Q: How can an antibody grip a helical surface where exposed hydrophobic side chains sit among glutamates, which are costly to strip of water? That is the problem at this site on an HPt domain-containing protein from Rhodobacterales.

The target is: MIDWSQVKSLRADVGPEDFDEVVELFLEEVEEVVTRLKQDADVNELENDLHFLKGSAMNLGFSEFSALCQDGELRAAEGRGDEINLSKVVECYAVSKKAFVTDLPQVLH

The starting antibody Fv is: VH: QVQLVQSGAEVKKPGASVKVSCKAFGYRFLLSNIHWVRQAPGQGLEWVGWIMALLGHTNYAQKFQGRVTMTRDTSISTAYMELSRLRSDDTAVYYCARQRLNKSFLDIWGQGTMVTVSS VL: DIQMTQSPSSVSASVGDRVTIACRASESVNSSLNWYQQRPGKAPQLLIYAASNLASGVPSRFSGSGSGTDFTLTINSLQPEDFATYYCQQGKLDLLTFGGGTKLEIK

Predicted structure:
């Protein structure tokens, strides 16, 4: 679900003093895209949206979410965007975020 | 307000290097890519490359590979572009521009830095 | 690498006219096509993103259309401040390419 080694690597890269802000800002940008996929997805933007979500998920250690976004990105790139289960993408994000927020304080000690 | 402020004009001789700075104000610098775009006098826009503010990853246009280096200092919300082995056709206005990580467009541009290369 | 071709390279028009500017990509960019306005002596400014969305503060006389390879910027009822150079730009796969620009001049 969450790659905590990647989370610790991100924290080391940005510094402990900036980490909370960086995570908050990543989640804001990611949720703007996830909300668009849920409410008003644009088939022509799916490749770019899923590319962004994949990269952000990798940085935050959301490994299952990242893999799902990568699969969707590949399908969109092949003109098969209609085969992507966007509800599953949205749900996977929600589950991943909950796990991340719940366990983060314990992992960083 | 949200803005990008660039360093002042530079005059250089052929063979020298120039380093242009781009300081961000009014937004969260770390969640952006900073692009560099140049414009020779009377000419169109030419993309040079970008740097990810967060991790410092870079991507350069093939034309500039080996001559351009993009860096940033996150503690002062500043990106830099250094162009080496200058020649007269590098004379241009150099702009920095912000791409928010979840967008595909450049929404905020710096005022531009004129770099003149002449003997 | 995706090549962007704009036409015309320049156009003369009068206040009140309707102007159309074309942009063609060498391969499909879906809707990842943006338009910028550059007034003389100024930095470019975002005008339209994702083919047809107006950037914040852009008047409704501007419109964009197209997808895939062929895109159009239309300006209805030209105003004095619209005389500028317009650039299209694609950003697919994190590599940006600009069109050559279209200079809109007062007749």
């Amino acid at each position: 679900m969450i790659d905590w080694s990647q989370v610790k690597s991100l924290r080391a890269d940005v510094g402990p003093e900036d980490f909370d802000e960086v995570v908050e800002l990543f989640l804001e940008e990611v949720e703007e895209v996830v909300t668009r996929l849920k409410q008003d997805a644009d088939v022509n933007e799916l490749e770019n949206d899923l590319h962004f979500l994949k990269g952000s998920a990798m940085n935050l250690g959301f490994s299952e979410f990242s893999a799902l976004c990568q699969d969707g990105e590949l399908r969109a790139a092949e003109g098969r965007g209609d085969e992507i289960n966007l509800s599953k993408v949205v749900e996977c994000y929600a589950v991943s975020k909950k796990a991340f927020v719940t366990d983060l304080p314990q992992v960083l000690h | 307000q949200v803005q990008l402020v660039q360093s002042g004009a530079e005059v250089k001789k052929p063979g020298a290097s120039v380093k242009v700075s781009c300081k961000a104000f009014g937004y969260r610098f770390l969640l952006s890519n900073i692009h560099w775009v140049r414009q020779a006098p009377g000419q169109g826009l030419e993309w040079v490359g970008w740097i990810m503010a967060l991790l410092g990853h870079t991507n350069y246009a093939q034309k500039f590979q080996g001559r351009v280096t993009m860096t940033r200092d996150t503690s002062i919300s500043t990106a830099y572009m250094e162009l080496s082995r200058l020649r007269s056709d590098d004379t241009a206005v150099y702009y920095c521009a912000r791409q928010r990580l979840n967008k595909s467009f450049l929404d905020i541009w710096g005022q531009g830095t004129m770099v003149t290369v002449s003997s | 690498d995706i090549q962007m071709t704009q036409s015309p390279s320049s156009v003369s028009a009068s206040v009140g006219d309707r102007v159309t500017i074309a942009c063609r990509a060498s391969e499909s960019v879906n809707s990842s096509l943006n338009w910028y306005q550059q007034r003389p002596g100024k930095a470019p400014q975002l005008l339209i993103y994702a083919a047809s969305n107006l950037a914040s503060g852009v008047p409704s006389r501007f419109s964009g259309s197209g997808s895939g390879t062929d895109f159009t910027l239309t300006i209805n009822s030209l105003q004095p401040e619209d005389f500028a150079t317009y650039y299209c730009q694609q950003g697919k796969l994190d590599l940006l390419t600009f069109g050559g620009g279209t200079k809109l001049e007062i007749k």

A: It has to cover the oily parts while leaving each charge either a partner or access to solvent. All structures and binding effects here are computed, and would need experiments to confirm them. H: and L: mark the antibody's heavy and light chains, each numbered sequentially, and target residues have no prefix. Each mutant is built on and compared with the current lead, initially the starting design.

Q: Does tyrosine in place of H:Lys103, with glutamate in place of L:Asp94, weaken or strengthen binding?

A: It greatly weakens predicted binding. The lysine, in CDR-H3, forms a salt bridge with Glu32, and the aspartate, in CDR-L3, hydrogen-bonds to His51. Tyrosine removes a charge and glutamate lengthens a side chain, so either could be responsible. The mutant cannot be placed reliably on the target.

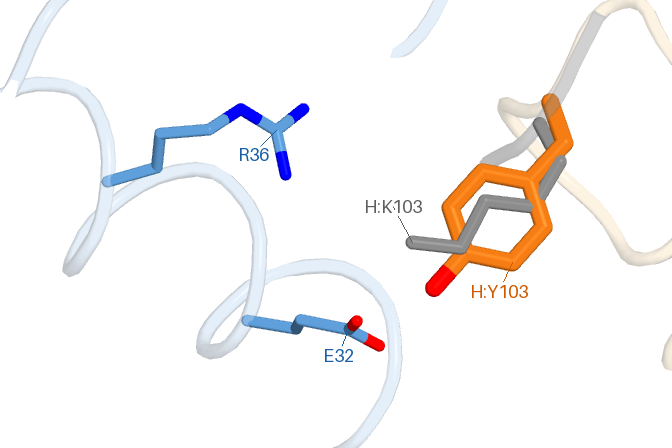
Tyrosine in place of H:Lys103, overlaid on the earlier pose near Glu32 and Arg36, with the old side chain gray, the new one orange and target residues blue. Throughout, dashed lines are the polar contacts of just the one model drawn; the discussion ignores those that don't recur across predictions.

Q: Were the binder to carry tyrosine in place of H:Leu31, how would it fare?

A: Likely worse than the current lead. This CDR-H1 leucine rests against Leu25 and Glu29. A bulky ring may not fit so near the helix, though the mutant's own contacts are uncertain.

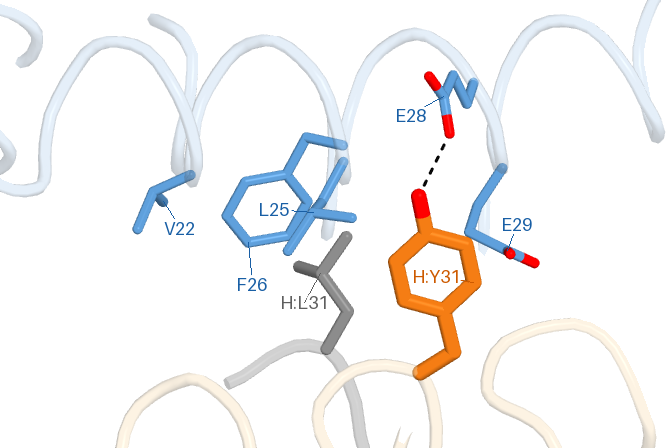
Tyrosine in place of H:Leu31, with the target's Leu25, Phe26 and Glu29.

Q: Suppose serine were present in place of H:Arg28. Would this be a poorer binder?

A: Yes, a poorer one is predicted. The CDR-H1 arginine pairs with Glu21 and Glu28 while lying against Leu25, serving both the acidic and the oily character of the site. No dependable pose emerges for serine, which presumably lacks the reach and charge to do the same.

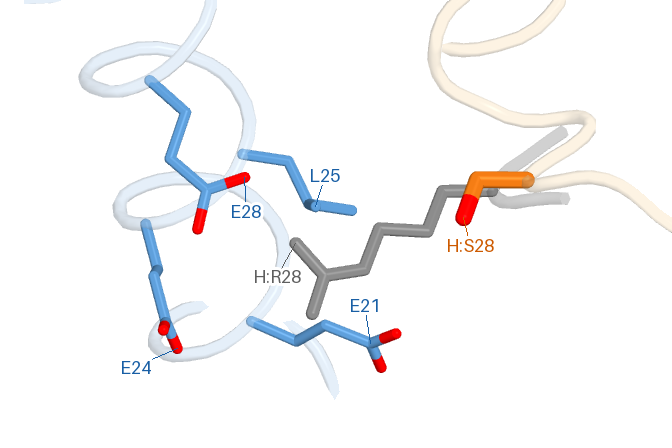
Serine in place of H:Arg28, with the target's Glu21, Leu25 and Glu28.

Q: Does the mutant with phenylalanine in place of H:Leu54 and isoleucine in place of L:Leu93 hold on more tightly?

A: Seemingly not; its modelled grip loosens sharply. H:Leu54, in CDR-H2, nestles against Val22 and Phe26, whereas L:Leu93, in CDR-L3, only grazes Glu47. The ring might crowd the hydrophobic patch, or isoleucine might disturb its own loop. With paired edits and an unresolved pose, neither can be singled out.

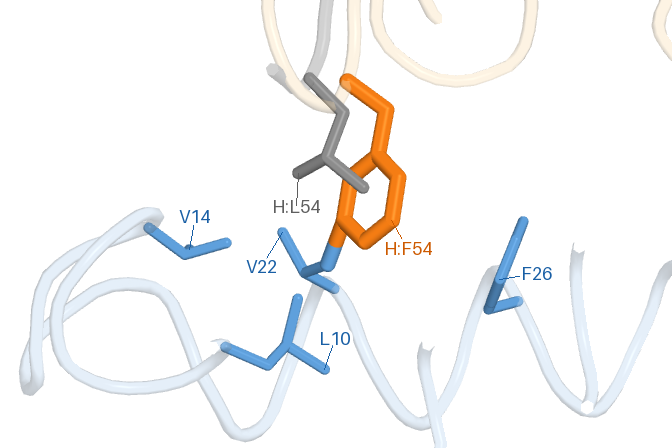
Phenylalanine in place of H:Leu54, with the target's Leu10, Val14, Val22 and Phe26.

Q: What is the predicted consequence of glutamine in place of H:Lys103?

A: Probably weaker engagement. Glutamine would relieve the repulsion between lysine and nearby Arg36, but would also give up the salt bridge to Glu32. Its placement is uncertain, but the result suggests that the attraction outweighs the repulsion.

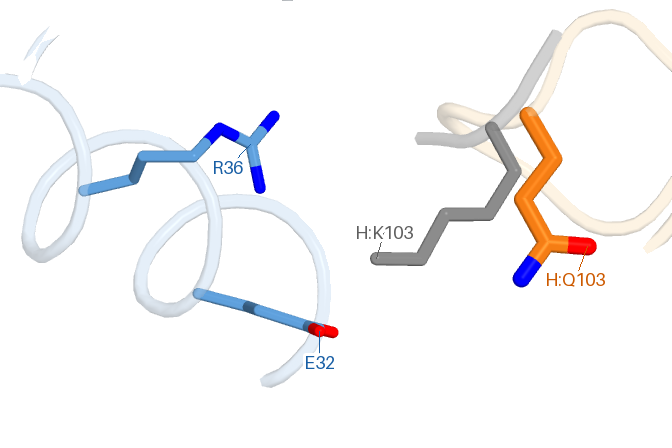
Glutamine in place of H:Lys103, with the target's Glu32 and Arg36.

Q: Does leucine in place of L:Ser31 weaken or strengthen binding?

A: It weakens it, by prediction. This CDR-L1 serine just brushes Asn44 and Glu45. A larger, greasy side chain could shield those polar groups from water without offering hydrogen bonds, although there is no trustworthy pose to show it.

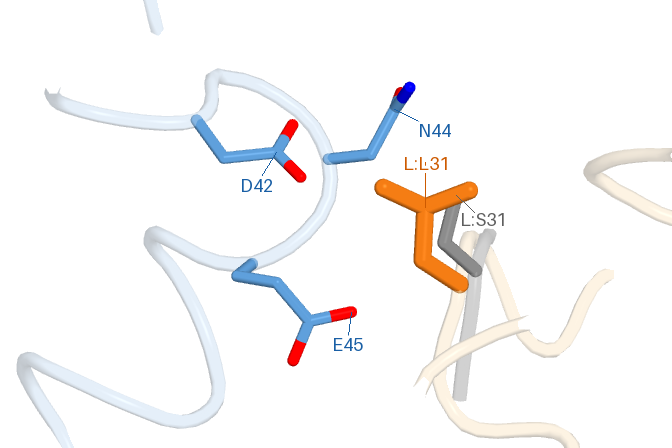
Leucine in place of L:Ser31, overlaid on the earlier pose near Asp42, Asn44 and Glu45.

Q: How would the binder fare with methionine in place of H:Leu101 and lysine in place of L:Ala50?

A: Likely better, and this mutant becomes the current lead, carrying both edits forward. In CDR-H3, leucine touches Phe52, while the longer, flexible methionine also reaches Phe26 and Glu29. In CDR-L2, lysine leans on Glu45, which alanine scarcely reaches, but forms no salt bridge. This comparison alone cannot divide the credit.

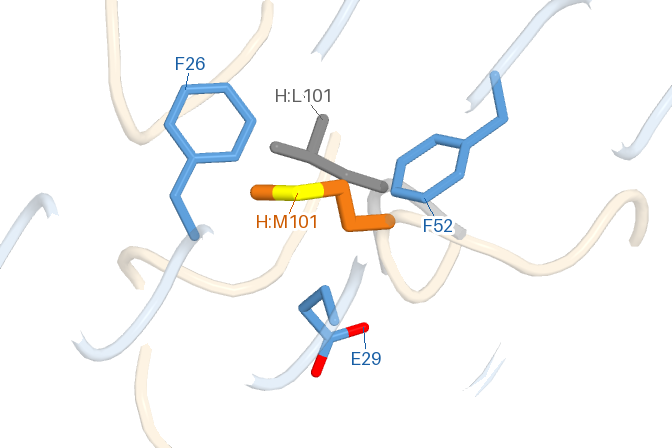
Methionine in place of H:Leu101, with the target's Phe26, Glu29 and Phe52.

Q: Suppose lysines stood in place of both H:Arg100 and H:Asn102. Would the binder be poorer?

A: Yes, it is expected to be much poorer. In CDR-H3, the arginine bridges Glu29 and Glu32. The asparagine hydrogen-bonds to both and to the backbone of Glu29, while fitting against Val33 and Phe52. The mutant has no well-defined pose, but positive charge alone seems unable to replace that geometry.

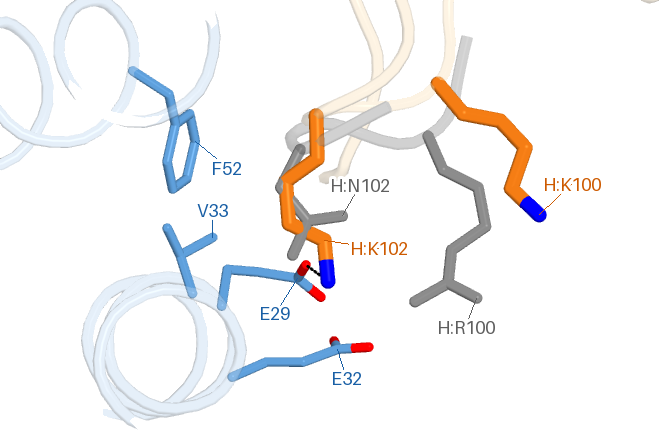
Lysines in place of H:Arg100 and H:Asn102, with the target's Glu29, Glu32, Val33 and Phe52.

Q: Does aspartate in place of H:Asn102 give a tighter hold?

A: Seemingly not; the computed hold is far looser, and the pose becomes uncertain. Aspartate has nearly the shape of asparagine, but its charged side chain cannot donate hydrogen bonds. It probably loses the backbone bond while being repelled by Glu29 and Glu32.

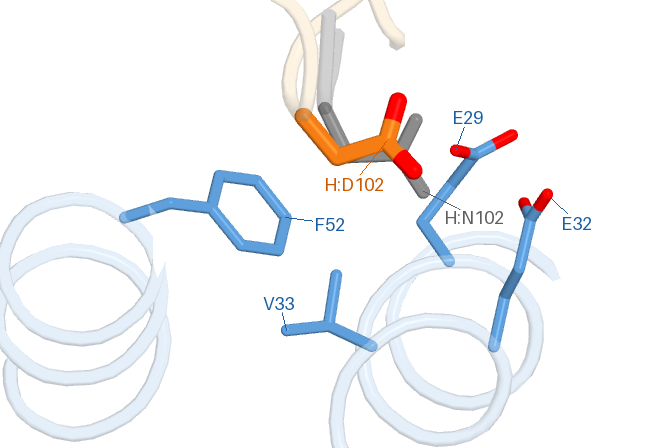
Aspartate in place of H:Asn102, with the target's Glu29, Glu32, Val33 and Phe52.

Q: Predict what glycine in place of H:Leu31 does for engagement.

A: Probably stronger engagement, so glycine joins the current lead. Leucine's packing against Leu25 and Glu29 dwindles to a faint touch on Leu25, but neighbouring H:Leu30 now meets Glu21. Removing the side chain may let the loop settle more comfortably, which would also fit the poorer result with tyrosine.

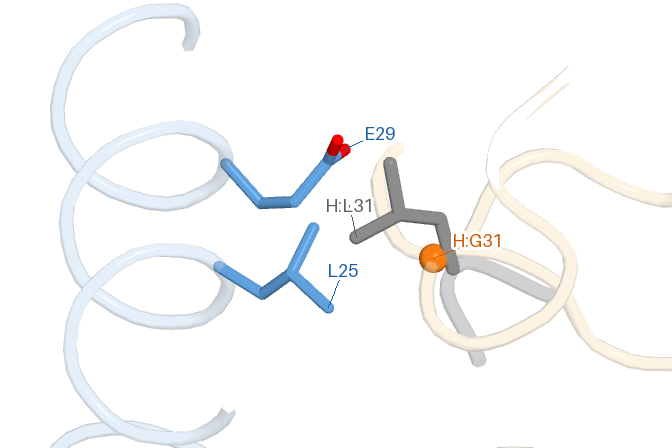
Glycine in place of H:Leu31, with the target's Leu25 and Glu29.

Q: Does glutamine in place of H:Arg28 strengthen binding or weaken it?

A: It weakens predicted binding a great deal. A hydrogen bond to Glu21 replaces the salt bridge to Glu28 and the packing on Leu25. Elsewhere H:Leu55 gains contact with Leu10, but H:Leu30 leaves Glu21 and H:Met52 leaves Phe26. Together with serine, this points to a need for a long, positive side chain.

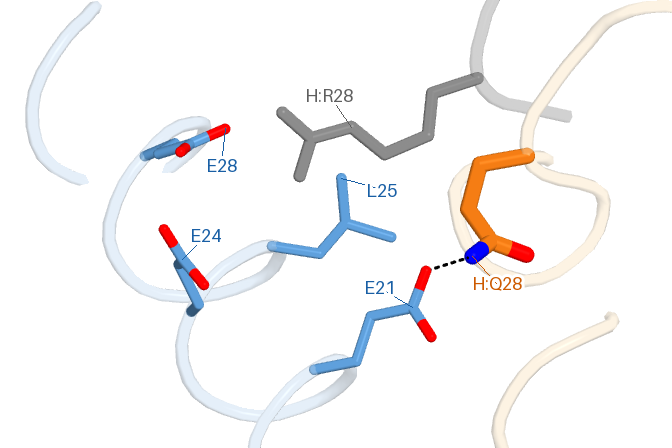
Glutamine in place of H:Arg28, with the target's Glu21, Leu25 and Glu28.

Q: Were the binder to carry arginine in place of H:Lys103, how would it compare?

A: Likely on par with the current lead, which keeps its lysine. Arginine makes the same salt bridge to Glu32 and has the same unfavorable neighbour in Arg36. Charge appears to matter more here than the group that carries it.

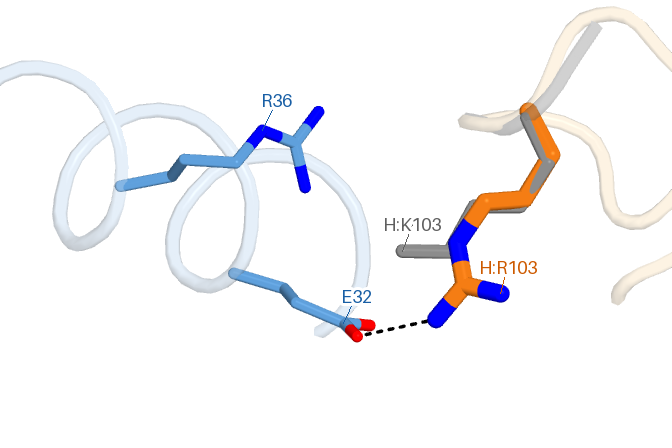
Arginine in place of H:Lys103, with the target's Glu32 and Arg36.

Q: Suppose glutamate were in place of H:Met101. Would binding suffer?

A: Yes, severely, according to the prediction. Methionine lies against Phe26, Phe52 and Glu29. The mutant's arrangement is unclear, but a carboxylate there would presumably lose water among the aromatic rings and face another negative charge.

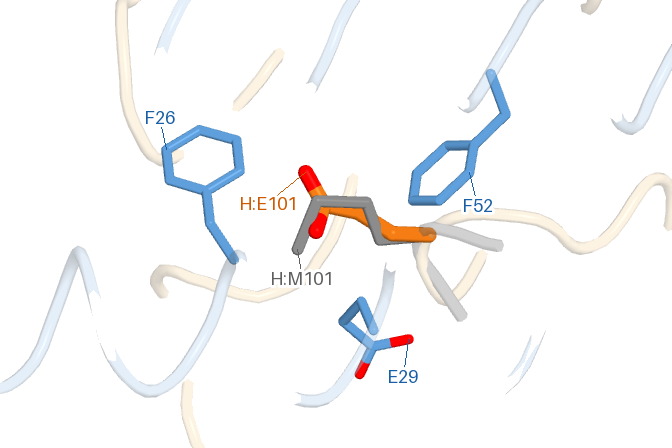
Glutamate in place of H:Met101, with the target's Phe26, Glu29 and Phe52.

Q: Does the mutant with alanine in place of H:Gly31 and arginine in place of H:Asn102 hold on more tightly?

A: Seemingly not; its predicted grip is much looser. Alanine touches Leu25, and arginine forms salt bridges with Glu29 and Glu32 while still meeting Val33 and Phe52. However, the bond to Glu29's backbone disappears, and the new charge sits near Arg36. H:Arg100 also loses Glu32, and H:Leu30 and H:Met52 lose their packing. New salt bridges may be poor compensation for a disrupted network, though alanine could share the blame.

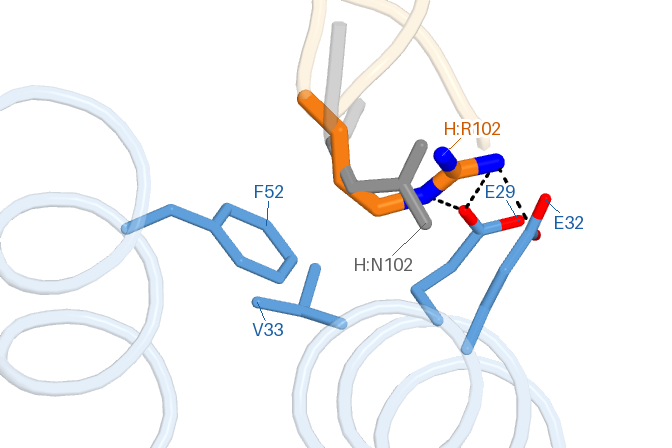
Arginine in place of H:Asn102, with the target's Glu29, Glu32, Val33 and Phe52.

Q: What is predicted for isoleucine in place of H:Leu54?

A: Probably stronger engagement, and the edit enters the current lead. Isoleucine keeps Val22 and Phe26 and adds Leu25, while H:Leu55 takes over from H:Met52 against Phe26. With size and hydrophobicity almost unchanged, the shifted branch point seems to suit this patch better.

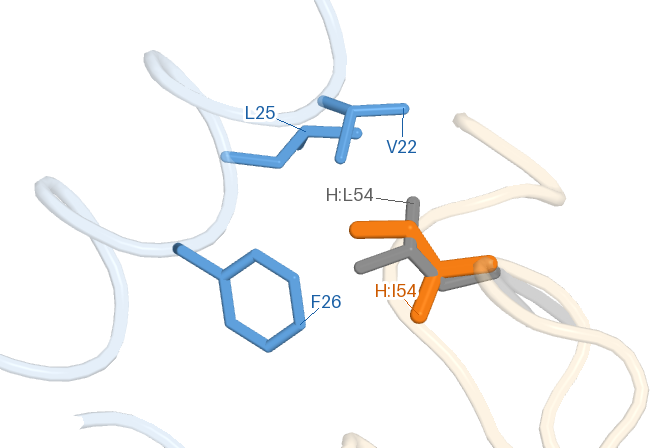
Isoleucine in place of H:Leu54, with the target's Val22, Leu25 and Phe26.

Q: Does alanine in place of L:Lys50 weaken or strengthen binding?

A: It strengthens modelled binding, so the current lead returns to alanine. Instead of leaning on Glu45, the residue sits against Asn44 and makes a backbone hydrogen bond to it. L:Ser31 also bonds to Asn44, L:Asn30 bonds to the backbone of Ala76, and H:Ser104 presses on Asn48, although L:Leu93 loses its backbone bond to Asn48. A small residue apparently lets the light chain sit closer. This also suggests that methionine drove the earlier paired gain.

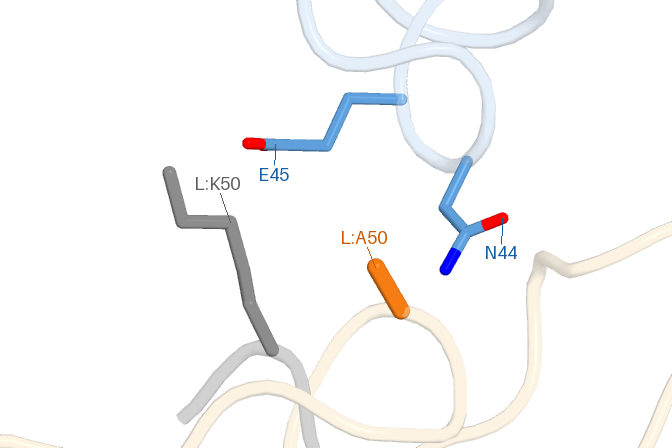
Alanine in place of L:Lys50, with the target's Asn44 and Glu45.

Q: How would the binder fare with proline in place of H:Ser104?

A: Likely worse than the current lead, so serine stays. Proline still touches Asn48 but loses the hydrogen bond to it. H:Asn102 gains a bond to Glu32, yet those from L:Asn30 to Ala76 and L:Ala50 to Asn44 vanish. The rigid ring may reshape CDR-H3 enough to shift the light chain.

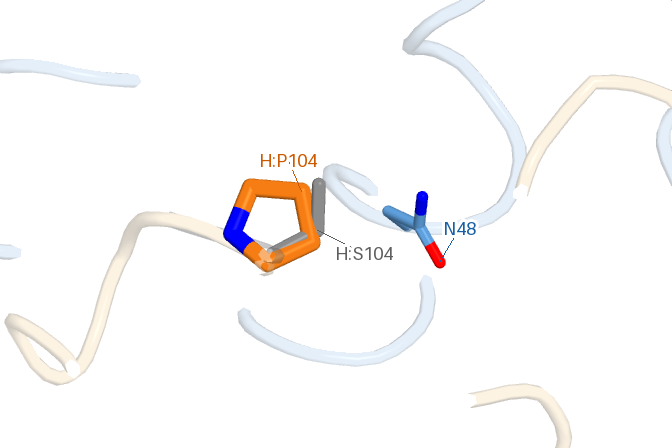
Proline in place of H:Ser104, with the target's Asn48.

Q: Which design comes out best overall?

A: The one with glycine in place of H:Leu31, isoleucine in place of H:Leu54 and methionine in place of H:Leu101. It is predicted to bind far better than the start, and its interface is modelled with confidence.

Its sequence is: VH: QVQLVQSGAEVKKPGASVKVSCKAFGYRFLGSNIHWVRQAPGQGLEWVGWIMAILGHTNYAQKFQGRVTMTRDTSISTAYMELSRLRSDDTAVYYCARQRMNKSFLDIWGQGTMVTVSS VL: DIQMTQSPSSVSASVGDRVTIACRASESVNSSLNWYQQRPGKAPQLLIYAASNLASGVPSRFSGSGSGTDFTLTINSLQPEDFATYYCQQGKLDLLTFGGGTKLEIK

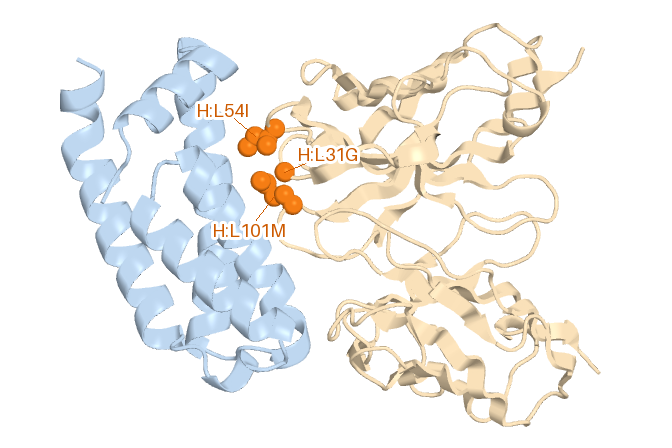
The final complex, with the target pale blue, the binder pale orange and the side chains that differ from the start as orange spheres.

Q: What does this target want from a binder?

A: Along the acidic helix, the predictions favor arginine at H:28 and H:100, and asparagine at H:102 to reach Glu29's backbone. They also favor lysine or arginine at H:103, although its salt bridge is absent from the final model. The hydrophobic patch suits isoleucine at H:54 and methionine at H:101. Small residues are preferred at H:31 and L:50, and serines at L:31 and H:104 supply hydrogen bonds to Asn44 and Asn48. L:Lys92 and L:Asp94 complete that polar side at Glu47 and His51.

The predictions argue against acids at H:101 or H:102, neutral replacements at H:28 or H:103, proline at H:104, and bulk where the loops approach the target closely. Despite the many glutamates, they give no support to adding positive charge at the expense of a close fit or an existing hydrogen bond.